# Side-chain replacements in a nanobody directed at a MarR family regulator

A helix that mixes hydrocarbon with positive charge poses a double problem: a binder must cover the nonpolar side chains while leaving their charged neighbours either solvated or paired. The site considered here, on a DNA-binding MarR family transcriptional regulator, is such a surface, with leucine and valine lying among lysine, arginine and glutamine.

Target sequence: MSTVGDIADTTGTAQDPGSAPAPARTPAPARGHGMLLDDQLCFALYAASRAVTARYRPLLDELGLTYPQYLVMLVLWEQDSISVRDLGAALQLESSTLSPLLKRLEAGGLLRRERRTDDERSVAIRLTEAGARLQERARAVPVNIGEAMGLTPEQHTLTKQLLRLLTVNVGRE

Starting nanobody (VHH): QVQLQESGGGLVQAGGSLRLSCAASGSISSDDIFTWYRQAPGKQREWVATMFNPNYVLYASSVEGRFTLSRDNAKNTVYLQMNSLKPEDTAVYYCNLLRGYTQYWGQGTQVTVSS

The predicted pose of the binder on its target:
């Protein structure tokens, strides 16, 4: 399989099987132009990420959260009492990024870090009462963002699938 | 944890057909992505086909028009129908499931196409 990822093997029936670029004839090279910004999938990802994050800002300001802090809270609202390691895995964040987020959320009274009684080196993250109550005020956020994206349910599912596949492929060592 | 079990491989003459099955140990979801790969002796693993959903399936150019990927949600099983088989299709075929950000692999099933 290609080391660049399987997206470049798109000559199947659902895609443009007869339009493969002749000059490159490889799955990795960009189309015949190569260097045009409009041809760059990576720029499309960058632009989409910034646009969605900017849309979150006014909603999250009302909650007192940054976007990464909101993601931490989403995990905890689903699964209270999670290890720091498992939280980092869920968010795909390294400890150097995660630790400051947790410290600020703890200082804000939304969670606390606790030593596990069965493993002194393991730290669990739990919601405070205030952190748990914040979920009710946050319920409108995913609805607002989902409406702003303007995708049909089928488009939403496919987009999520493609982004997950890209993430796994690029993260391969 | 999801377990995948491939079956349906075997020996077949060139021009023949086989149907591979990939049975999942639990319910399959509309978000699940199923991919078949194959690996011939001494070669790198090769992408064969990916199903994003029943209406959006991609095939490698080497198998397009001969292989069909489908699913039966009631049986939690994905099928690879392989027609007009060639000796070049001889390989171990692996089923892959991507659920969220976690990949699951089957053990593989041998397909041997004799000339």
């Amino acid at each position: 399989m290609s080391t660049v990822g399987d997206i470049a093997d798109t000559t199947g029936t659902a895609q443009d099987p007869g339009s493969a670029p002749a000059p490159a004839r490889t799955p990795a090279p960009a189309r015949g132009h190569g260097m045009l910004l409009d041809d760059q999938l990576c720029f499309a990802l960058y632009a989409a990420s910034r646009a969605v994050t900017a849309r979150y800002r006014p909603l999250l300001d009302e909650l007192g959260l940054t976007y990464p802090q909101y993601l931490v809270m989403l995990v905890l609202w689903e699964q209270d009492s999670i290890s720091v390691r498992d939280l980092g895995a869920a968010l795909q964040l390294e400890s150097s990024t995660l630790s400051p987020l947790l410290k600020r959320l703890e200082a804000g009274g939304l969670l606390r870090r606790e030593r596990r009684t069965d493993d002194e080196r393991s730290v669990a993250i739990r919601l405070t009462e205030a952190g748990a109550r914040l979920q009710e005020r946050a319920r409108a956020v995913p609805v607002n963002i989902g409406e702003a994206m303007g995708l049909t349910p089928e488009q939403h599912t496919l987009t999520k699938q493609l982004l997950r596949l890209l993430t796994v492929n690029v993260g391969r060592e | 944890q999801v377990q995948l079990q491939e079956s349906g491989g075997g020996l077949v003459q060139a021009g023949g057909s086989l149907r591979l099955s990939c049975a999942a140990s639990g319910s399959i979801s509309s978000d699940d992505i199923f991919t078949w790969y194959r690996q011939a002796p001494g070669k790198q693993r090769e992408w064969v086909a990916t199903m994003f959903n029943p209406n959006y399936v991609l095939y490698a150019s080497s198998v397009e028009g001969r292989f069909t990927l489908s699913r039966d949600n009631a049986k939690n099983t994905v099928y690879l129908q392989m027609n007009s088989l060639k000796p070049e299709d001889t390989a171990v075929y692996y089923c892959n499931l991507l659920r969220g950000y976690t990949q699951y692999w089957g053990q593989g099933t041998q397909v041997t196409v004799s000339s």

All structures and outcomes described here are computed predictions, and binding has not been measured. Numbering is sequential along each chain and follows no antibody scheme.

In the starting design, D31 of CDR1 forms salt bridges with target K160 and R164, while I33 rests against target Q161. In CDR2, F52 covers target L158, Q161, L162 and L165, and Y56 also meets target L158. D31 and F52 each make a backbone hydrogen bond with target Q161. In CDR3, L98 contacts target L165 and V168, Y101 contacts target Q92, R164 and T167, and Q103 lies against target V168. Each step modifies the incumbent, the best nanobody so far.

## Step 1: Y to N at position 56, V to T at 57, L to G at 98

By the model, this variant is far less likely to bind, and the starting design stays. No reliable pose emerges. Glycine removes the side chain covering target L165 and V168, and asparagine removes the ring beside target L158. Either loss could matter, whereas V57 has no steady contact to lose.

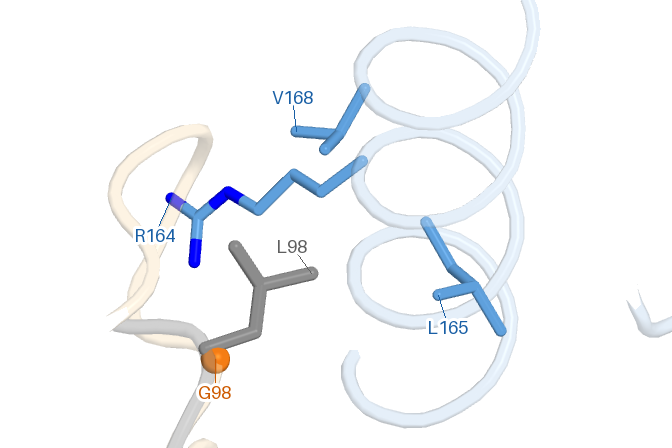
L to G at position 98, overlaid on the earlier pose, with the old side chain gray, the replacement orange and target R164, L165 and V168 blue. Only one of the repeated predictions is pictured each time, with dashes for its possible hydrogen bonds; a bond that most other predictions lack is treated as absent in the text.

## Step 2: F to M at position 52, Y to L at 56, G to P at 100

Predicted binding becomes much less likely, and the variant cannot be placed with confidence. Both rings near target L158 become aliphatic, suggesting that hydrophobicity alone is insufficient. However, proline may also distort CDR3 where G100 grazes target R164.

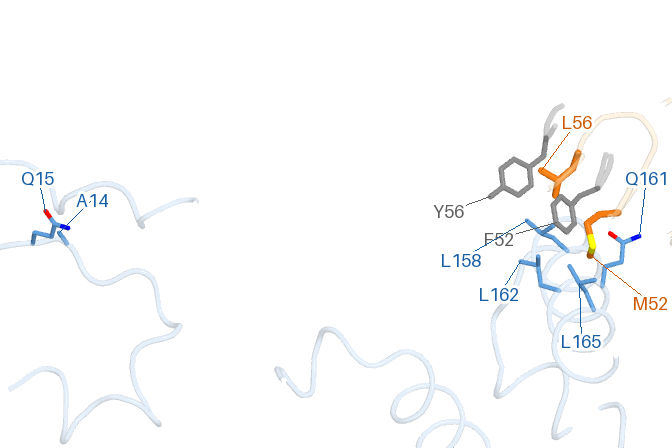
F to M at position 52 and Y to L at 56, with target L158, Q161, L162 and L165.

## Step 3: D to T at position 31, F to L at 52

The model rates this pair less likely to bind and leaves its pose uncertain. Neutral threonine cannot form salt bridges with target K160 and R164, and leucine offers the target's leucines less surface than phenylalanine does. The two effects cannot be separated.

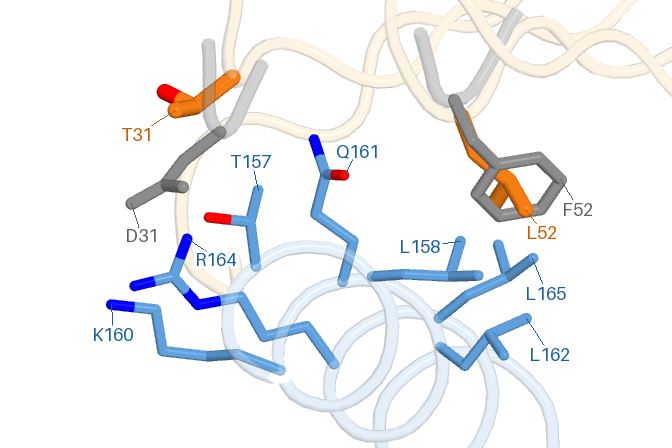
D to T at position 31 and F to L at 52, with target L158, K160, R164 and L165.

## Step 4: D to A at position 31, Y to L at 56, G to N at 100

These replacements make binding far less likely in the model, with no dependable pose. Alanine deletes the carboxylate paired with target K160 and R164. That is a plausible cause, although the lost ring at 56 and added bulk at 100 may contribute.

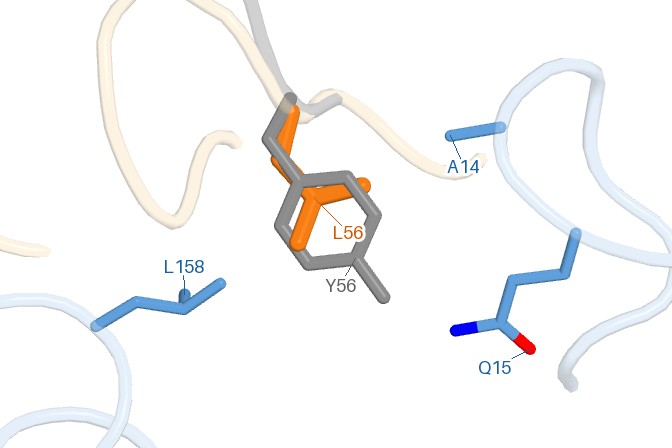
Y to L at position 56, overlaid on the earlier pose, with target A14, Q15 and L158.

## Step 5: D to H at position 31

Histidine alone leaves the design far less likely to bind, by the model. The pose is unresolved, but the effect belongs to this position. A bulky, mostly neutral ring is presumably a poor substitute for an anion beside target K160 and R164.

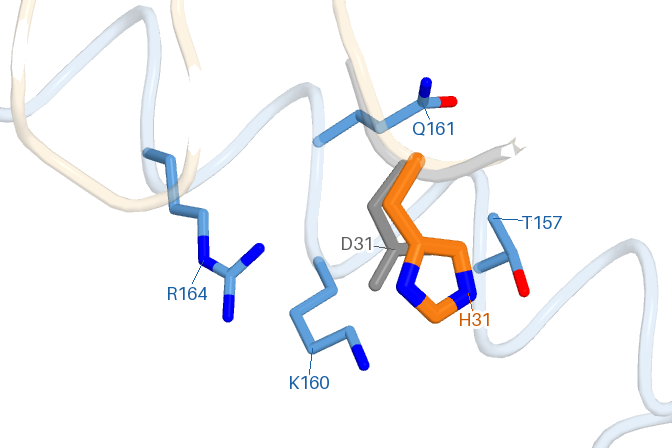
D to H at position 31, overlaid on the earlier pose, with target K160, Q161 and R164.

## Step 6: F to Y at position 52, Y to W at 56, V to L at 57

The computed likelihood of binding falls sharply, and no convincing pose remains. Aromatic character survives, but every side chain grows. Tyrosine may push a hydroxyl among the target leucines that F52 covers, or tryptophan may crowd target L158.

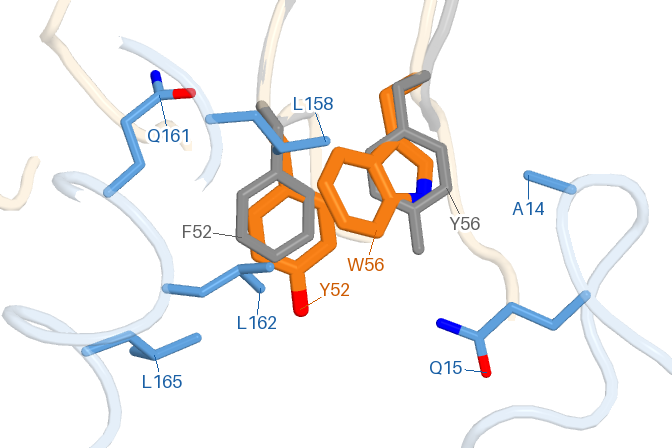
F to Y at position 52 and Y to W at 56, overlaid on the earlier pose, with target L158, L162 and L165.

## Step 7: D to Y at position 32, L to F at 98

With these two rings, the nanobody is predicted to be much less likely to bind. Its placement is uncertain. D32 only brushes target Q161, whereas L98 sits against target L165 and V168, where a rigid ring may fit poorly.

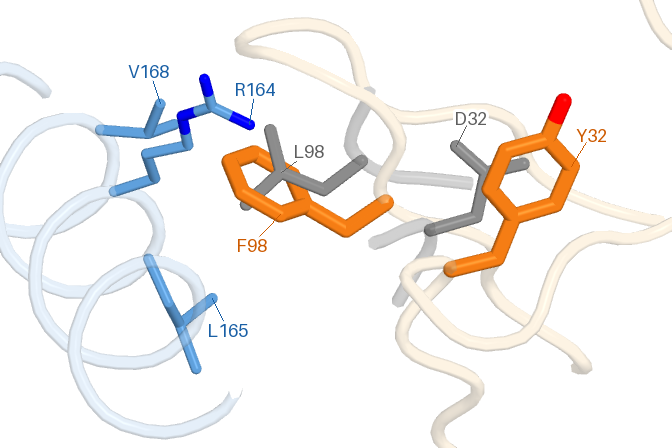
L to F at position 98 and D to Y at 32, with target R164, L165 and V168.

## Step 8: F to S at position 52, Y to F at 56

Binding is far less likely according to the model, which settles on no pose. Position 56 loses only a hydroxyl, so the likelier cause is serine, too small and polar to cover target L158, L162 and L165.

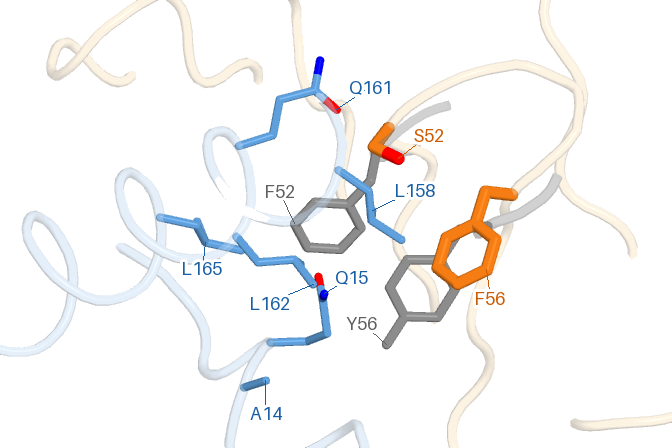
F to S at position 52 and Y to F at 56, with target L158, L162 and L165.

## Step 9: D to E at position 31

Glutamate makes the design more likely to bind, by the model, and this variant becomes the incumbent. The pose shifts, while E31 keeps the salt bridges with target K160 and R164 and the backbone hydrogen bond with target Q161. Since its partners are unchanged, the extra methylene may simply let the same charge reach them with less strain.

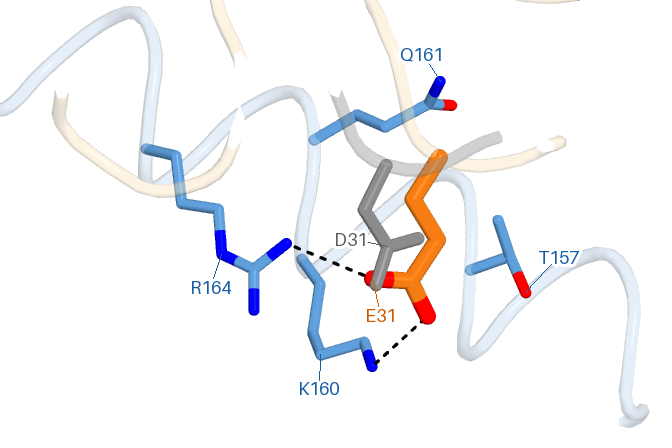
D to E at position 31, with target T157, K160, Q161 and R164.

## Step 10: N to K at position 55, Q to E at 103

The model finds this variant more likely to bind, and both replacements carry forward. In a shifted pose, E103 retains the contact with target V168 and adds a salt bridge with target R172. Glutamate supplies charge while closely preserving glutamine's shape, which plausibly explains the gain. Position 55 has no steady contact before or after, but a contribution from lysine is not excluded.

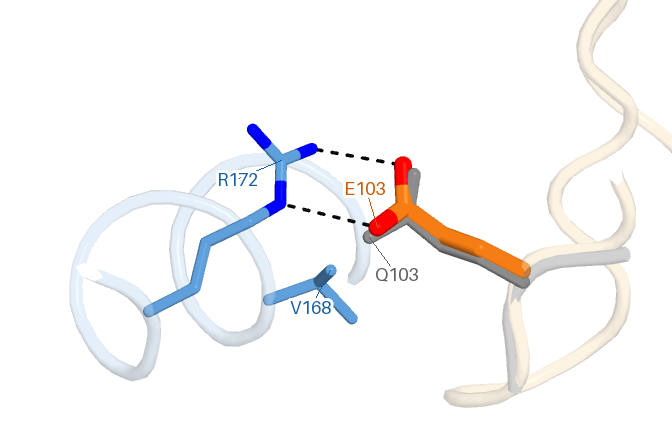
Q to E at position 103, with target V168 and R172.

## Step 11: S to R at position 30, Y to L at 56

This pair is computed to be less likely to bind, so the incumbent stands. Although the pose moves, R30 skims target Q161 as serine does, and L56 still meets target L158. The contacts do not explain the decline.

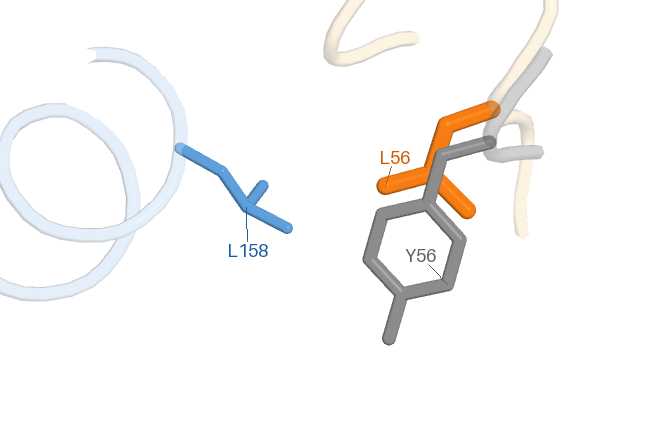
Y to L at position 56, with target L158.

## Step 12: L to Y at position 98, E to D at 103

Modelled binding becomes much less likely, with no trustworthy pose. As in step 7, a ring may be awkward against target L165 and V168. Aspartate keeps the charge at 103 but may be too short to both contact target V168 and reach target R172.

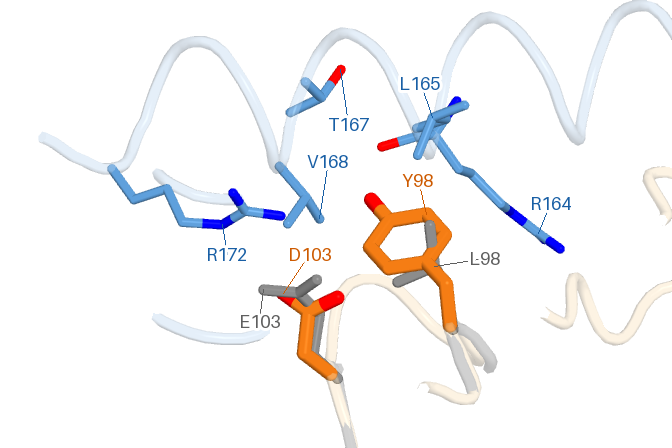
L to Y at position 98 and E to D at 103, overlaid on the earlier pose, with target L165, V168 and R172.

## Step 13: I to V at position 33, F to L at 34, Y to H at 56

Together these give a new incumbent, more likely to bind by the model. V33 keeps the contact with target Q161, H56 keeps that with target L158, and position 34 still has no steady partner.

The contact changes lie elsewhere. As the pose shifts, S30 gains a backbone hydrogen bond with target Q161 and L98 reaches target R164, while Y101 loses a contact it makes with target V168 in the previous incumbent. The smaller side chains may let the loops settle differently, but none can be credited individually.

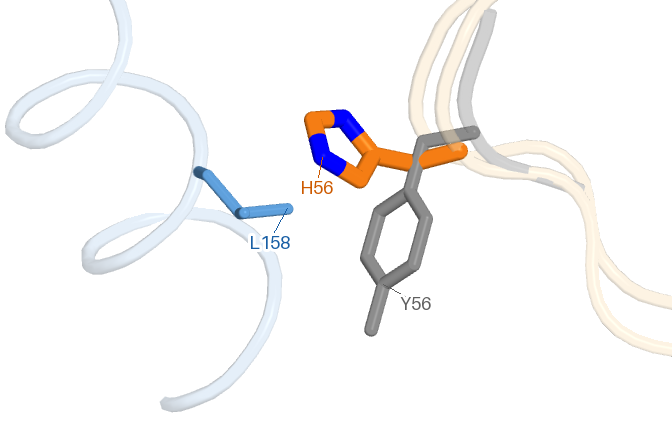
Y to H at position 56, with target L158 and the earlier binder overlaid on the new pose.

## Step 14: E to P at position 31, G to A at 100

The prediction is a design far less likely to bind, without a secure pose. Proline removes the charge facing target K160 and R164, and it constrains a backbone that hydrogen-bonds with target Q161. Alanine may additionally restrict CDR3.

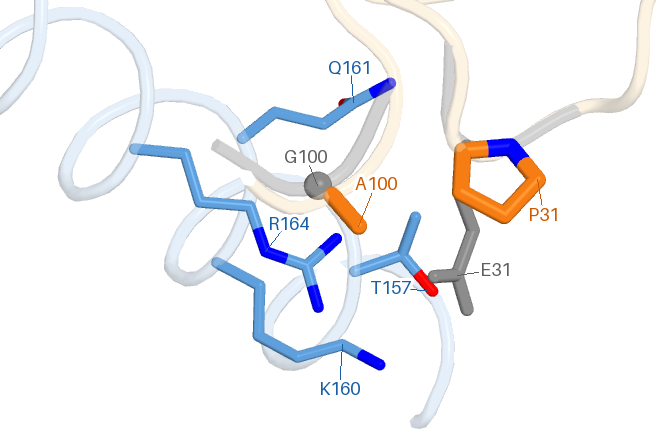
E to P at position 31 and G to A at 100, overlaid on the earlier pose, with target K160, Q161 and R164.

## Step 15: D to Q at position 32, F to E at 52

By the model, the chance of binding drops steeply, and the pose is undetermined. D32 is marginal to the interface, so suspicion falls on E52. Although the target helix is basic, this position faces its leucines, where burying a carboxylate should be costly.

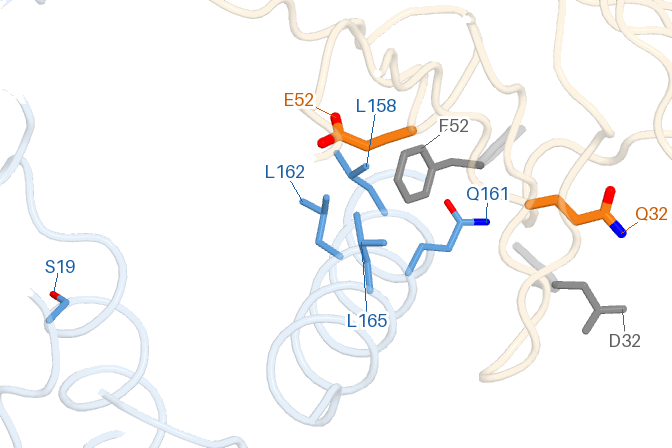
F to E at position 52 and D to Q at 32, with target L158, Q161, L162 and L165.

## Step 16: F to S at position 52, Y to T at 101

The model judges this variant far less likely to bind and cannot position it reliably. Small polar side chains probably replace neither the F52 ring on the target's leucines nor the Y101 ring against target R164 and T167.

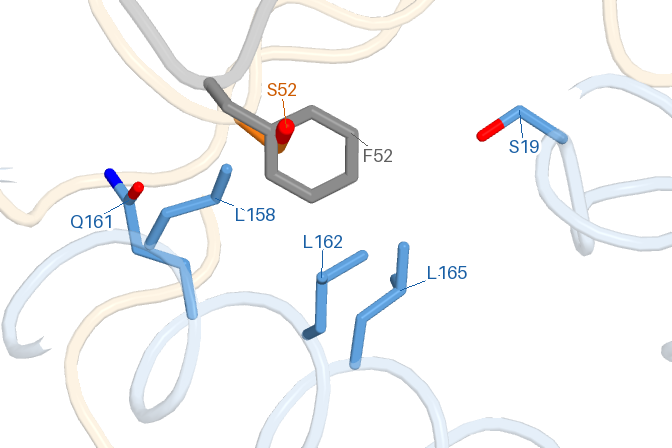
F to S at position 52, overlaid on the earlier pose, with target L158, L162 and L165.

## Step 17: F to V at position 52, N to Q at 96, Y to N at 101

This combination is expected to be much less likely to bind, and it yields no clear pose. Valine is nonpolar but may be too short to span the target's leucines. The loss of the Y101 ring complicates that reading, as does the change to N96, which lightly touches target R172.

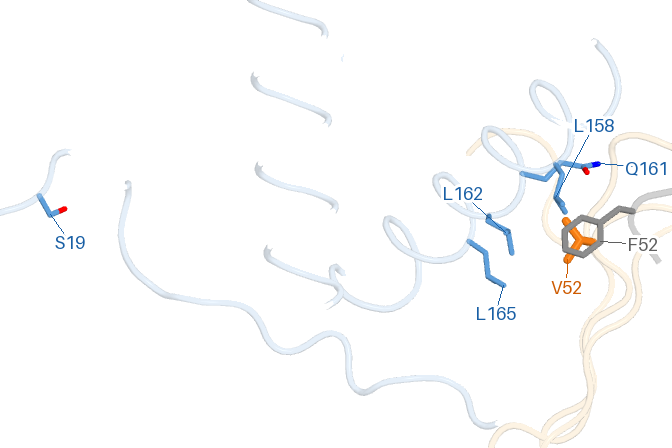
F to V at position 52, with target L158, Q161, L162 and L165.

## Step 18: F to Q at position 52

On its own, glutamine makes binding far less likely in the model, and the incumbent is retained. No firm pose is found. This replacement isolates position 52 and supports the inference that target L158, L162 and L165 need a broad nonpolar partner, which a flexible amide cannot supply.

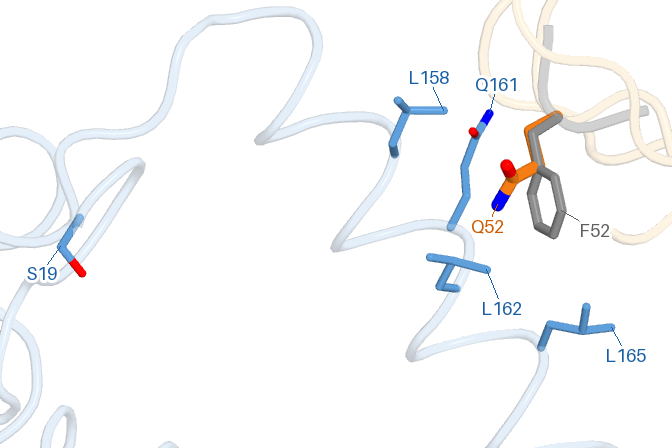
F to Q at position 52, with target L158, Q161, L162 and L165.

## The resulting design and what the site favors

The best design is the incumbent from step 13, which carries E31, V33, L34, K55, H56 and E103. By the model it is far more likely to bind than the starting nanobody, although confidence in its interface is moderate. Its framework also participates, with Y37 hydrogen-bonding to target R172 and W47 resting against target S19.

Final sequence: QVQLQESGGGLVQAGGSLRLSCAASGSISSEDVLTWYRQAPGKQREWVATMFNPKHVLYASSVEGRFTLSRDNAKNTVYLQMNSLKPEDTAVYYCNLLRGYTEYWGQGTQVTVSS

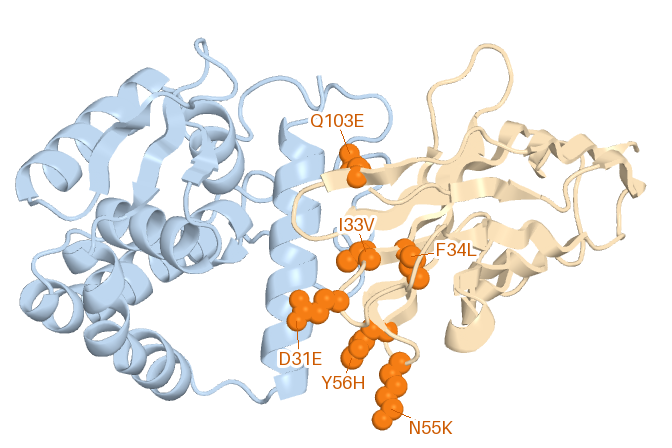
The whole final complex, with the target pale blue, the binder pale orange and side chains that differ from the start as orange spheres.

The predictions favor a nonpolar centre flanked by acids. F52 covers target L158, L162 and L165, while L98 lies against target R164, L165 and V168. On one side, position 31 pairs with target K160 and R164, and glutamate is preferred to aspartate. On the other, E103 pairs with target R172. V33, H56 and Y101 supply the surrounding contacts. The evidence is firmest at positions 31 and 52, the only ones changed alone.

The predictions argue against removing the acid at 31 or placing a polar residue at 52, where every variant lacking phenylalanine fares worse. More tentatively, because these replacements come in combinations, they disfavor glycine or an aromatic ring at 98, the loss of G100, a small polar residue at 101 and a shorter acid at 103.